What Makes a Better Minibinder for an NTF2-Related Export Protein

The target is an NTF2-related export protein from the tunicate Oikopleura dioica, or possibly one domain of it. The site spans a helix near its N-terminus and the neighboring strands, and mixes acidic side chains with nonpolar patches.

Target sequence: MNDKEFKERTEDAEQAAQQLCDSYYECLDKKRHQIHRMYAESSILIYDGKRLKSQDEIKKQLNEGDESNHRIETLDVQPVDDSMTDGKSSFLISAAGSVRFGTKSAIQKVFNHHFVVAKVDGHLKIISQTVRHFSEIERRR

The starting binder, a helical protein of 92 residues: GKNVLELSDEEFEAAARRVIPLAERFLGPTFARMLRRSLEAFRRPGQPPELKRIIRLQVANVMLRIEAHFPHALTPEERRFLEEGLAGLASR

Folding the sequences together gives this model.
């Protein structure tokens, strides 16, 4: 891949990642009952160390959580070579920022979410994901 | 020298401002815009140390990507800047 092609792929991947993450957090924060649709049937999610191995398990885990409000502060995307993903075009996203859980006594945490995203039957799907949250900040509460 | 994880916050902010135009040149304007937003977040008062560290690592990853894919297009000064910012991190 020459330099021009690499830059073009990187720009395209960054744009796609921003759109996907905007949709993902909008869905997670406001339409959580539909969040499983962003995953493939056999997707894997590691949620604060807990391994979930299906779309149904992911739906259950995410819907059991408190109401959330995410703010993305940083986003990194990297296109992944087809040989690393069994010939599927994919990219790796690292999103981080702050999330507030709850409404009355809101708990604010730092999040860092990693996504492996690929096209599945013409649609971008999260095929693998790691979710990490860090200790709450008590400055405002 | 000190890598991007070892810099003071002020030193890191100055380094990140130098990375942004490199990111725009080599990776594209959308990537550069995200880095600008990340730097604004880094500078916001009261940001948790964990988030600041993640932002430093993001900048390191951008520097690494530029160095790995465009070594022939860097000036000697740019190469030294990236190498210093990544010192000790490339062995991870």
């Amino acid at each position: 891949m020459n330099d021009k092609e690499f830059k073009e792929r990187t720009e395209d991947a960054e744009q796609a990642a921003q759109q996907l993450c905007d949709s993902y957090y909008e869905c997670l924060d406001k339409k959580r009952h539909q969040i499983h649709r962003m995953y493939a049937e056999s997707s894997i999610l590691i949620y604060d160390g807990k391994r979930l191995k299906s779309q149904d398990e992911i739906k259950k885990q995410l819907n059991e959580g408190d109401e959330s409000n995410h703010r993305i502060e940083t986003l990194d995307v990297q296109p992944v070579d087809d040989s690393m993903t069994d010939g599927k075009s994919s990219f790796l996203i690292s999103a981080a920022g702050s999330v507030r859980f709850g409404t009355k006594s809101a708990i604010q945490k730092v999040f860092n979410h990693h996504f492996v995203v690929a096209k599945v039957d013409g649609h971008l799907k999260i095929i693998s994901q790691t979710v990490r949250h860090f200790s709450e900040i008590e400055r405002r509460r | 020298g000190k890598n991007v994880l070892e810099l003071s916050d002020e030193e890191f902010e100055a380094a990140a401002r130098r990375v942004i135009p490199l990111a725009e040149r080599f990776l594209g304007p959308t990537f550069a815009r995200m880095l600008r937003r990340s730097l604004e977040a880094f500078r916001r008062p009261g940001q948790p140390p964990e988030l600041k560290r993640i932002i430093r690592l993001q900048v390191a990853n951008v520097m690494l990507r530029i160095e790995a894919h465009f070594p022939h297009a860097l000036t000697p000064e740019e190469r030294r800047f990236l190498e210093e910012g990544l010192a000790g991190l490339a062995s991870r």

Every structure and outcome here is computed, and none has been checked by experiment. All substitutions are in the binder, and each variant is compared with the parent sequence, the best design up to that point.

1. What happens on changing leucine 27 to aspartate, phenylalanine 31 to glutamate and glutamate 50 to aspartate? The old residues touch, respectively, target Thr10; Thr10, Glu14 and Val77; and Val110 and Phe134. The calculation strongly disfavors this variant. The pose shifts, with binder Asp27 near target Glu14 and binder Glu31 near Glu14 and Asp76, so repulsion between acids is a likely cause.

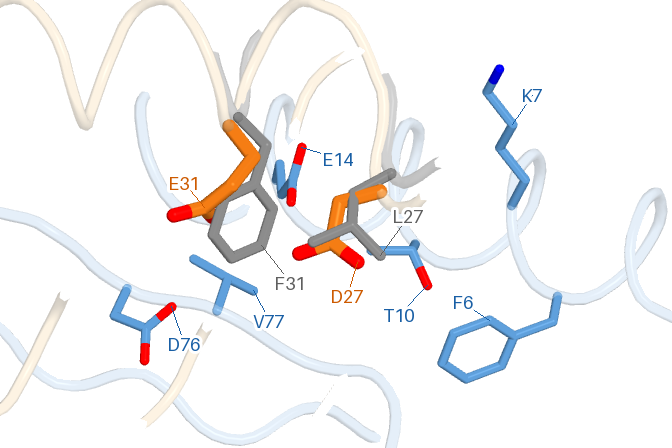
Phenylalanine 31 to glutamate and leucine 27 to aspartate near target Thr10, Glu14 and Asp76, with old side chains gray, new ones orange and target residues blue. Throughout, dashed lines are the polar contacts of just the one model drawn; the text counts only contacts that most of the models share.

2. How about glutamate 50 to tryptophan alone, where the glutamate lies against target Val110 and Phe134? The result is a large predicted loss. Tryptophan keeps both partners, and binder Pro48 adds target Glu136, so the contacts leave the loss unexplained.

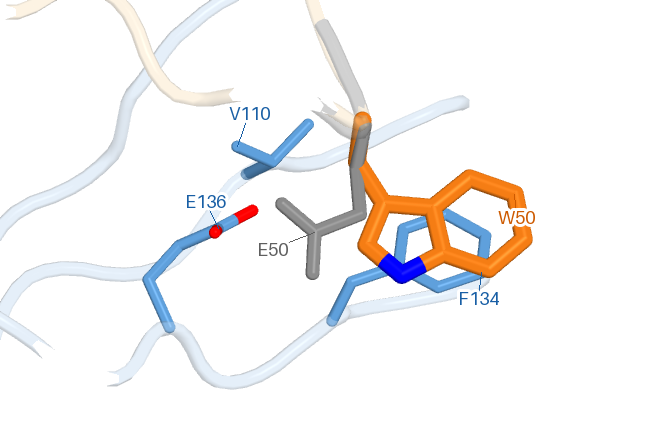
Glutamate 50 to tryptophan, with target Val110, Phe134 and Glu136.

3. Does glutamine 47 to glutamate matter, in a loop that only grazes target Glu73? It is predicted to impair binding severely. No reliable binding position emerges, leaving no new contacts from which to read a cause.

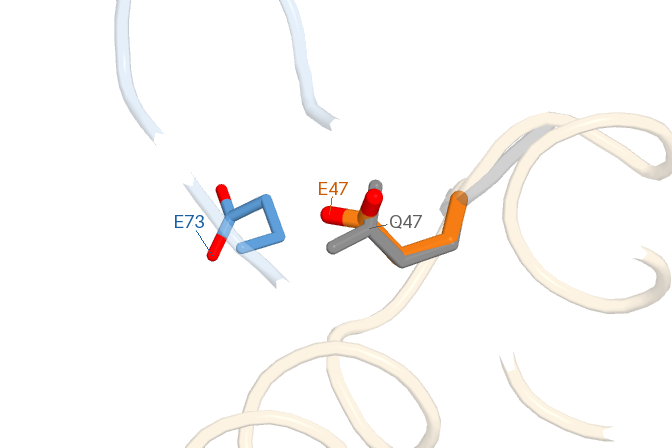
Glutamine 47 to glutamate, overlaid on the earlier pose beside target Glu73.

4. What follows from proline 29 to histidine, phenylalanine 31 to arginine and glycine 46 to aspartate? The proline touches target Glu11, the phenylalanine meets Thr10, Glu14 and Val77, and the glycine has no lasting partner. This variant is computed to be favorable and becomes the parent sequence. Binder Arg31 forms salt bridges with target Glu14 and Asp76 and a hydrogen bond to the Leu75 backbone, while the other two new residues make little or no contact. Charge pairing plausibly helps, though the three substitutions arrive together.

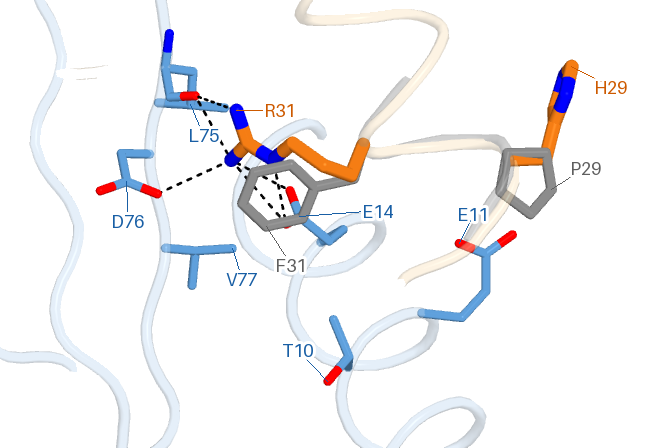
Phenylalanine 31 to arginine and proline 29 to histidine, with target Glu11, Glu14, Leu75 and Asp76.

5. What of arginine 31 to valine, proline 49 to asparagine and phenylalanine 70 to tyrosine? The arginine bridges target Glu14 and Asp76, the proline makes no stable contact, and the phenylalanine rests on Asp3 and Phe6. The combination is predicted to be very harmful. Binder Tyr70 keeps its partners, but Val31 merely touches target Glu14, making the missing salt bridges and backbone bond the leading suspects.

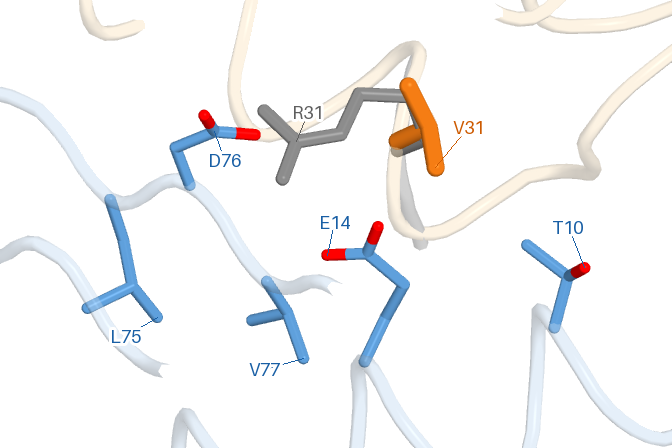
Arginine 31 to valine, with target Glu14, Leu75 and Asp76.

6. And arginine 31 to lysine, with glutamate 50 to aspartate and histidine 69 to phenylalanine? Besides the arginine's bridges, these residues offer a faint contact with target Ser135 and packing on Phe6, respectively. The variant is computed to be unfavorable. Binder Lys31 keeps both salt bridges but lacks the bond to target Leu75, while Asp50 meets target Phe134 and Phe69 stays on Phe6. Arginine's branched tip may supply more than charge, although either companion could share the blame.

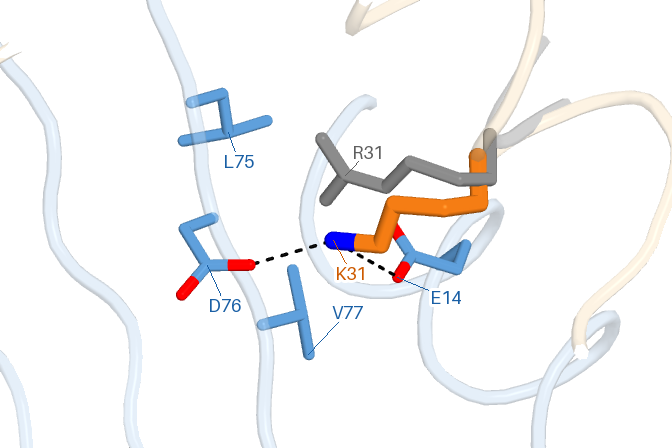
Arginine 31 to lysine, with target Glu14, Leu75 and Asp76.

7. Where do threonine 30 to asparagine, glutamine 47 to glutamate and phenylalanine 70 to leucine lead? The threonine hydrogen-bonds to target Glu11, the glutamine brushes Glu73, and the phenylalanine touches Asp3 and Phe6. Together they are predicted to be harmless, without displacing the parent sequence. Binder Asn30 and Leu70 preserve those contacts, and Glu47 pairs with target Arg139. Since that glutamate fared so badly in variant 3, its effect seems to depend on context.

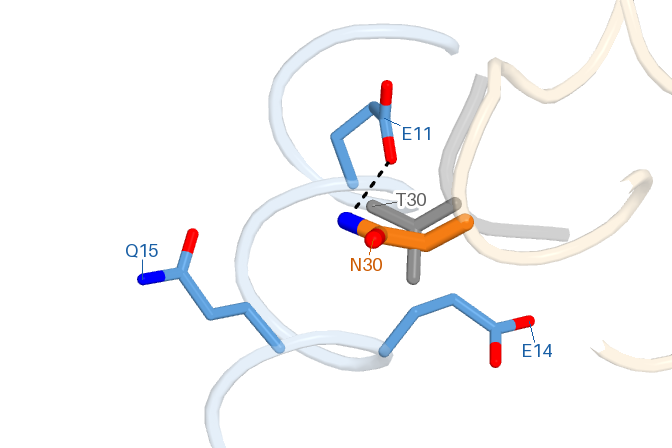
Threonine 30 to asparagine, with target Glu11, Glu14 and Gln15.

8. What comes of phenylalanine 26 to leucine, threonine 30 to lysine and leucine 51 to methionine? The first skims target Lys7, the second bonds to Glu11, and the third sits on Glu73, Ala96, Gly97 and Val110. The calculation finds little difference, and the parent sequence stays. Binder Lys30 trades hydrogen bonds for a salt bridge to target Glu11, and Met51 covers much the same patch as leucine, so both may be filling the old roles.

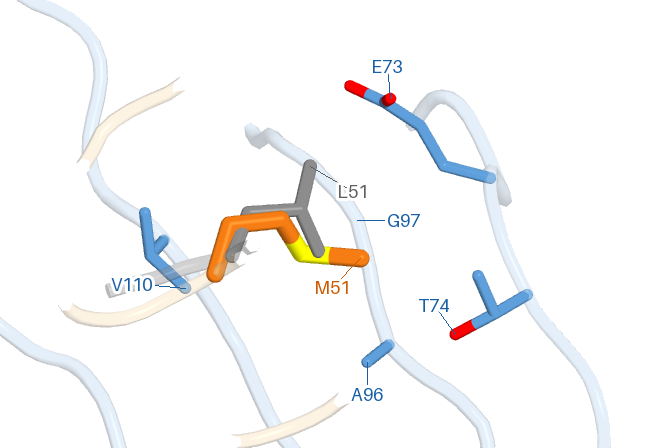
Leucine 51 to methionine, with target Thr74, Ala96, Gly97 and Val110.

9. How does the binder take serine 38 to leucine, leucine 51 to arginine and glutamine 58 to threonine? The serine and glutamine hydrogen-bond along target residues Glu73 to Leu75, and the leucine covers the Ala96 patch. A heavy loss is predicted, and the model cannot place the binder with confidence. Removing polar anchors and putting charge on a nonpolar patch could each contribute.

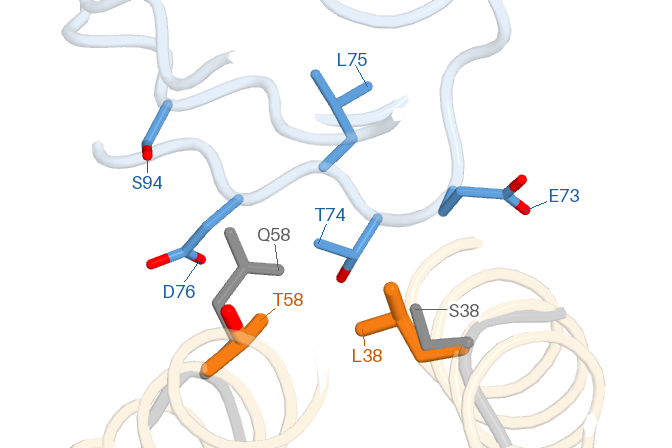
Glutamine 58 to threonine and serine 38 to leucine, overlaid on the earlier pose near target Glu73, Thr74 and Leu75.

10. What does arginine 31 to glutamine do by itself, at the position linking target Glu14, Asp76 and Leu75? It is computed to be highly unfavorable. Binder Gln31 reaches only target Glu14, and binder Ser38 and Gln58 lose bonds to the target backbone. This single substitution shows that the arginine matters to the prediction, probably by tying the target's helix to its strand.

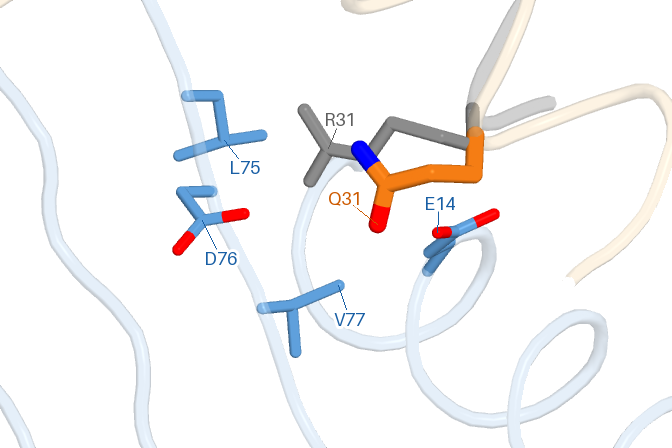
Arginine 31 to glutamine, with target Glu14, Leu75 and Asp76.

11. What about arginine 25 to histidine, serine 38 to glutamate and alanine 41 to leucine? The arginine's backbone bonds to target Lys7, the serine bonds to Glu73 and Thr74, and the alanine touches Glu73. Binding is predicted to be greatly impaired. Binder His25 and Leu41 keep their contacts, but Glu38 loses the serine's hydrogen bonds, and Arg44 loses its salt bridge to target Glu73. Added bulk and negative charge may fit poorly against this acidic strand.

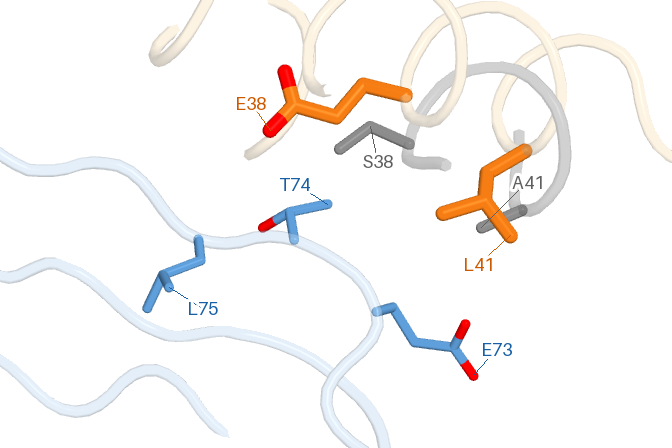
Serine 38 to glutamate and alanine 41 to leucine, with target Glu73, Thr74 and Leu75.

12. How does glutamine 58 to tryptophan fare, where the glutamine hydrogen-bonds to target Thr74 and the Leu75 backbone? The calculation disfavors it by a wide margin. The ring lies against target Thr74, Asp76 and Ser94 but makes neither bond, suggesting that packing cannot replace polar pairing here.

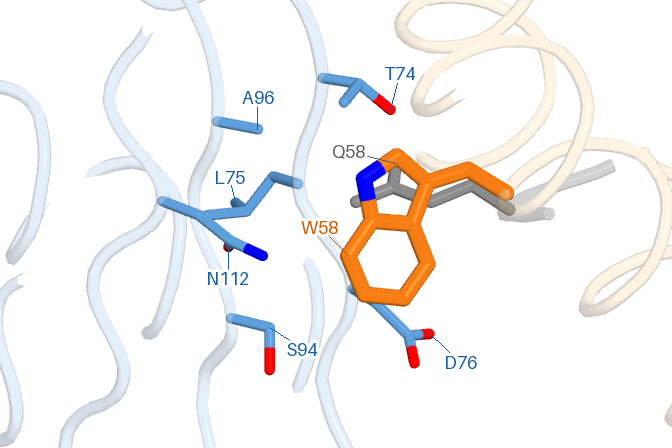
Glutamine 58 to tryptophan, with target Thr74, Leu75, Asp76 and Ser94.

13. What is the effect of phenylalanine 70 to leucine alone, replacing a ring that touches target Asp3 and Phe6? It is predicted to improve binding and is carried forward. Binder Leu70 touches only Asp3, while binder Leu27 now meets target Phe6 and binder Asn61 bonds to target Gln78. The smaller side chain may let the helices settle differently, but other contacts disappear, so the reason is uncertain.

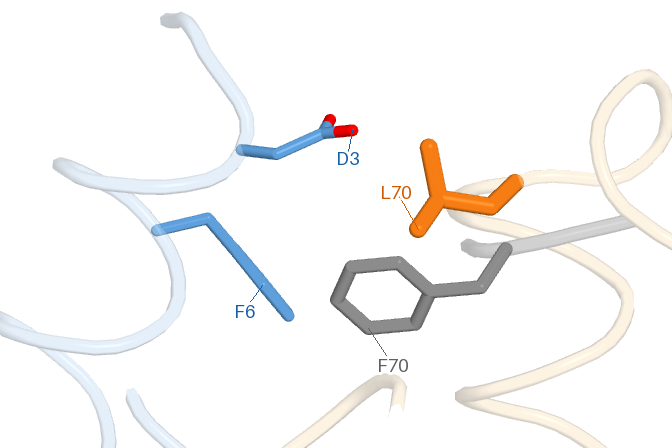
Phenylalanine 70 to leucine, with target Asp3 and Phe6.

14. What about leucine 27 to tyrosine, with the leucine now resting on target Phe6? This brings a large predicted loss. Tyrosine touches target Phe6 and Thr10, but binder Asn61 loses its bonds to target Asp76 and Gln78. The larger ring may disturb how the binder sits.

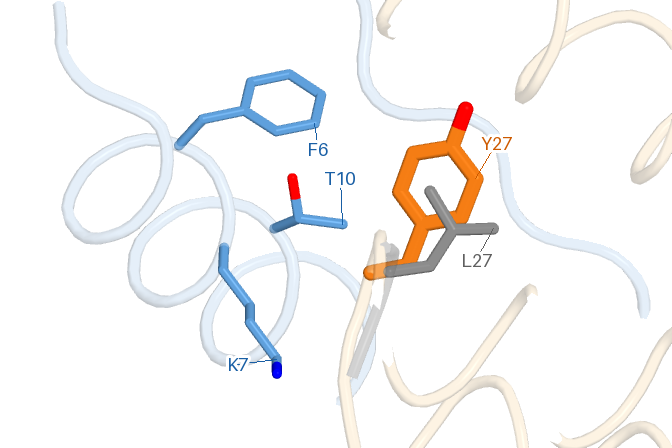
Leucine 27 to tyrosine, with target Phe6, Lys7 and Thr10.

15. What if leucine 27 to tyrosine comes with phenylalanine 26 to alanine and glutamate 50 to alanine? The leucine meets target Phe6, the phenylalanine grazes Phe6 and Lys7, and the glutamate touches Phe134. The set is predicted to be very harmful. Binder Ala50 touches target Val110 and Phe134, and Tyr27 stays on Phe6, while binder Arg31 moves its backbone partner from target Leu75 to Val77. The tyrosine, costly alone, is the likeliest cause.

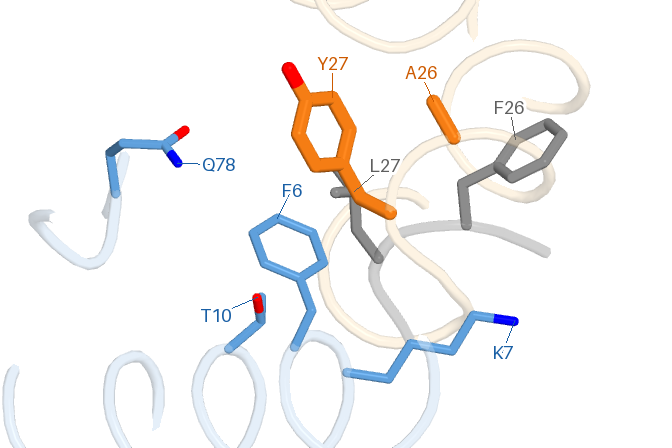
Leucine 27 to tyrosine and phenylalanine 26 to alanine, with target Phe6, Lys7 and Thr10.

16. What results from phenylalanine 26 to alanine, asparagine 61 to serine and leucine 64 to phenylalanine? The phenylalanine skims target Phe6 and Lys7, the asparagine bonds to Asp76 and Gln78, and the leucine has no regular partner. The variant is a predicted gain and becomes the parent sequence. Binder Ala26 and Ser61 hardly reach the target, and Phe64 makes no stable contact. Packing within the binder might be responsible, but the interface offers no clear explanation.

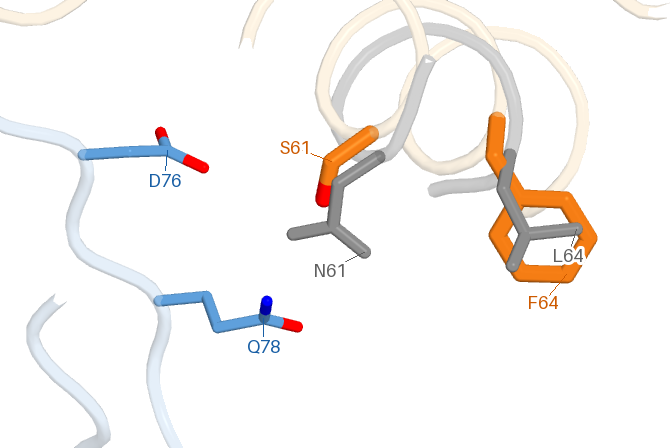
Asparagine 61 to serine and leucine 64 to phenylalanine, with target Asp76 and Gln78.

17. How do leucine 27 to tyrosine, proline 71 to serine and leucine 86 to threonine perform together? Of the old residues, only Leu27 consistently touches the target, at Phe6. The calculation disfavors the variant. Binder Tyr27 adds target Thr10, and binder Arg31 again exchanges target Leu75 for Val77. This fits tyrosine being awkward here, though the other two substitutions could affect the binder's fold.

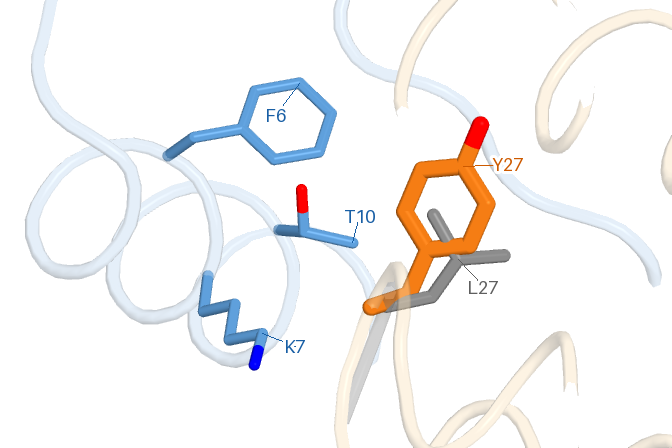
Leucine 27 to tyrosine, with target Phe6, Lys7 and Thr10.

The best design is variant 16, which also carries the substitutions of variants 4 and 13. It is predicted to bind far better than the starting design, with a confidently modelled interface.

Final sequence: GKNVLELSDEEFEAAARRVIPLAERALGHTRARMLRRSLEAFRRPDQPPELKRIIRLQVASVMFRIEAHLPHALTPEERRFLEEGLAGLASR

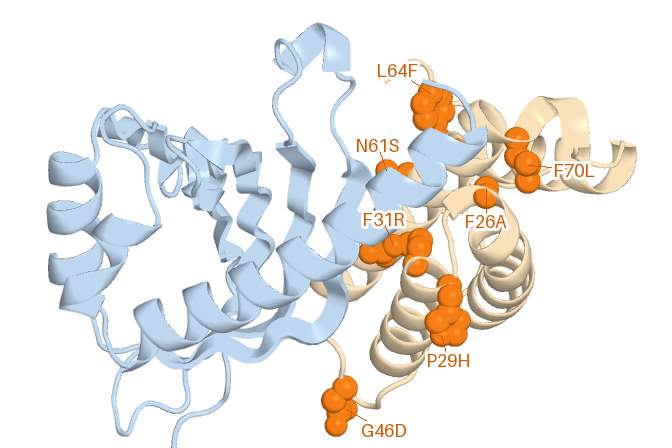
The final complex, with the target pale blue, the binder pale orange and side chains that differ from the start as orange spheres.

So what does this target want? The predictions favor arginine at binder position 31, pairing with target Glu14 and Asp76 and bonding to the Leu75 backbone, with binder Arg65 also meeting Asp76. Along the strand at target Thr74, they favor hydrogen bonds from binder Gln58 and, less certainly, a small Ser38. The designs that hold up keep a polar residue at binder position 30 facing target Glu11, and leucine or methionine at 51 over target Ala96, Gly97 and Val110. Near the start of the target's helix, leucine is favored over tyrosine at binder position 27 and over phenylalanine at 70. The predictions argue against acids facing target Glu14 and Asp76, neutral residues in place of binder Arg31, and tryptophan at binder position 50 or 58.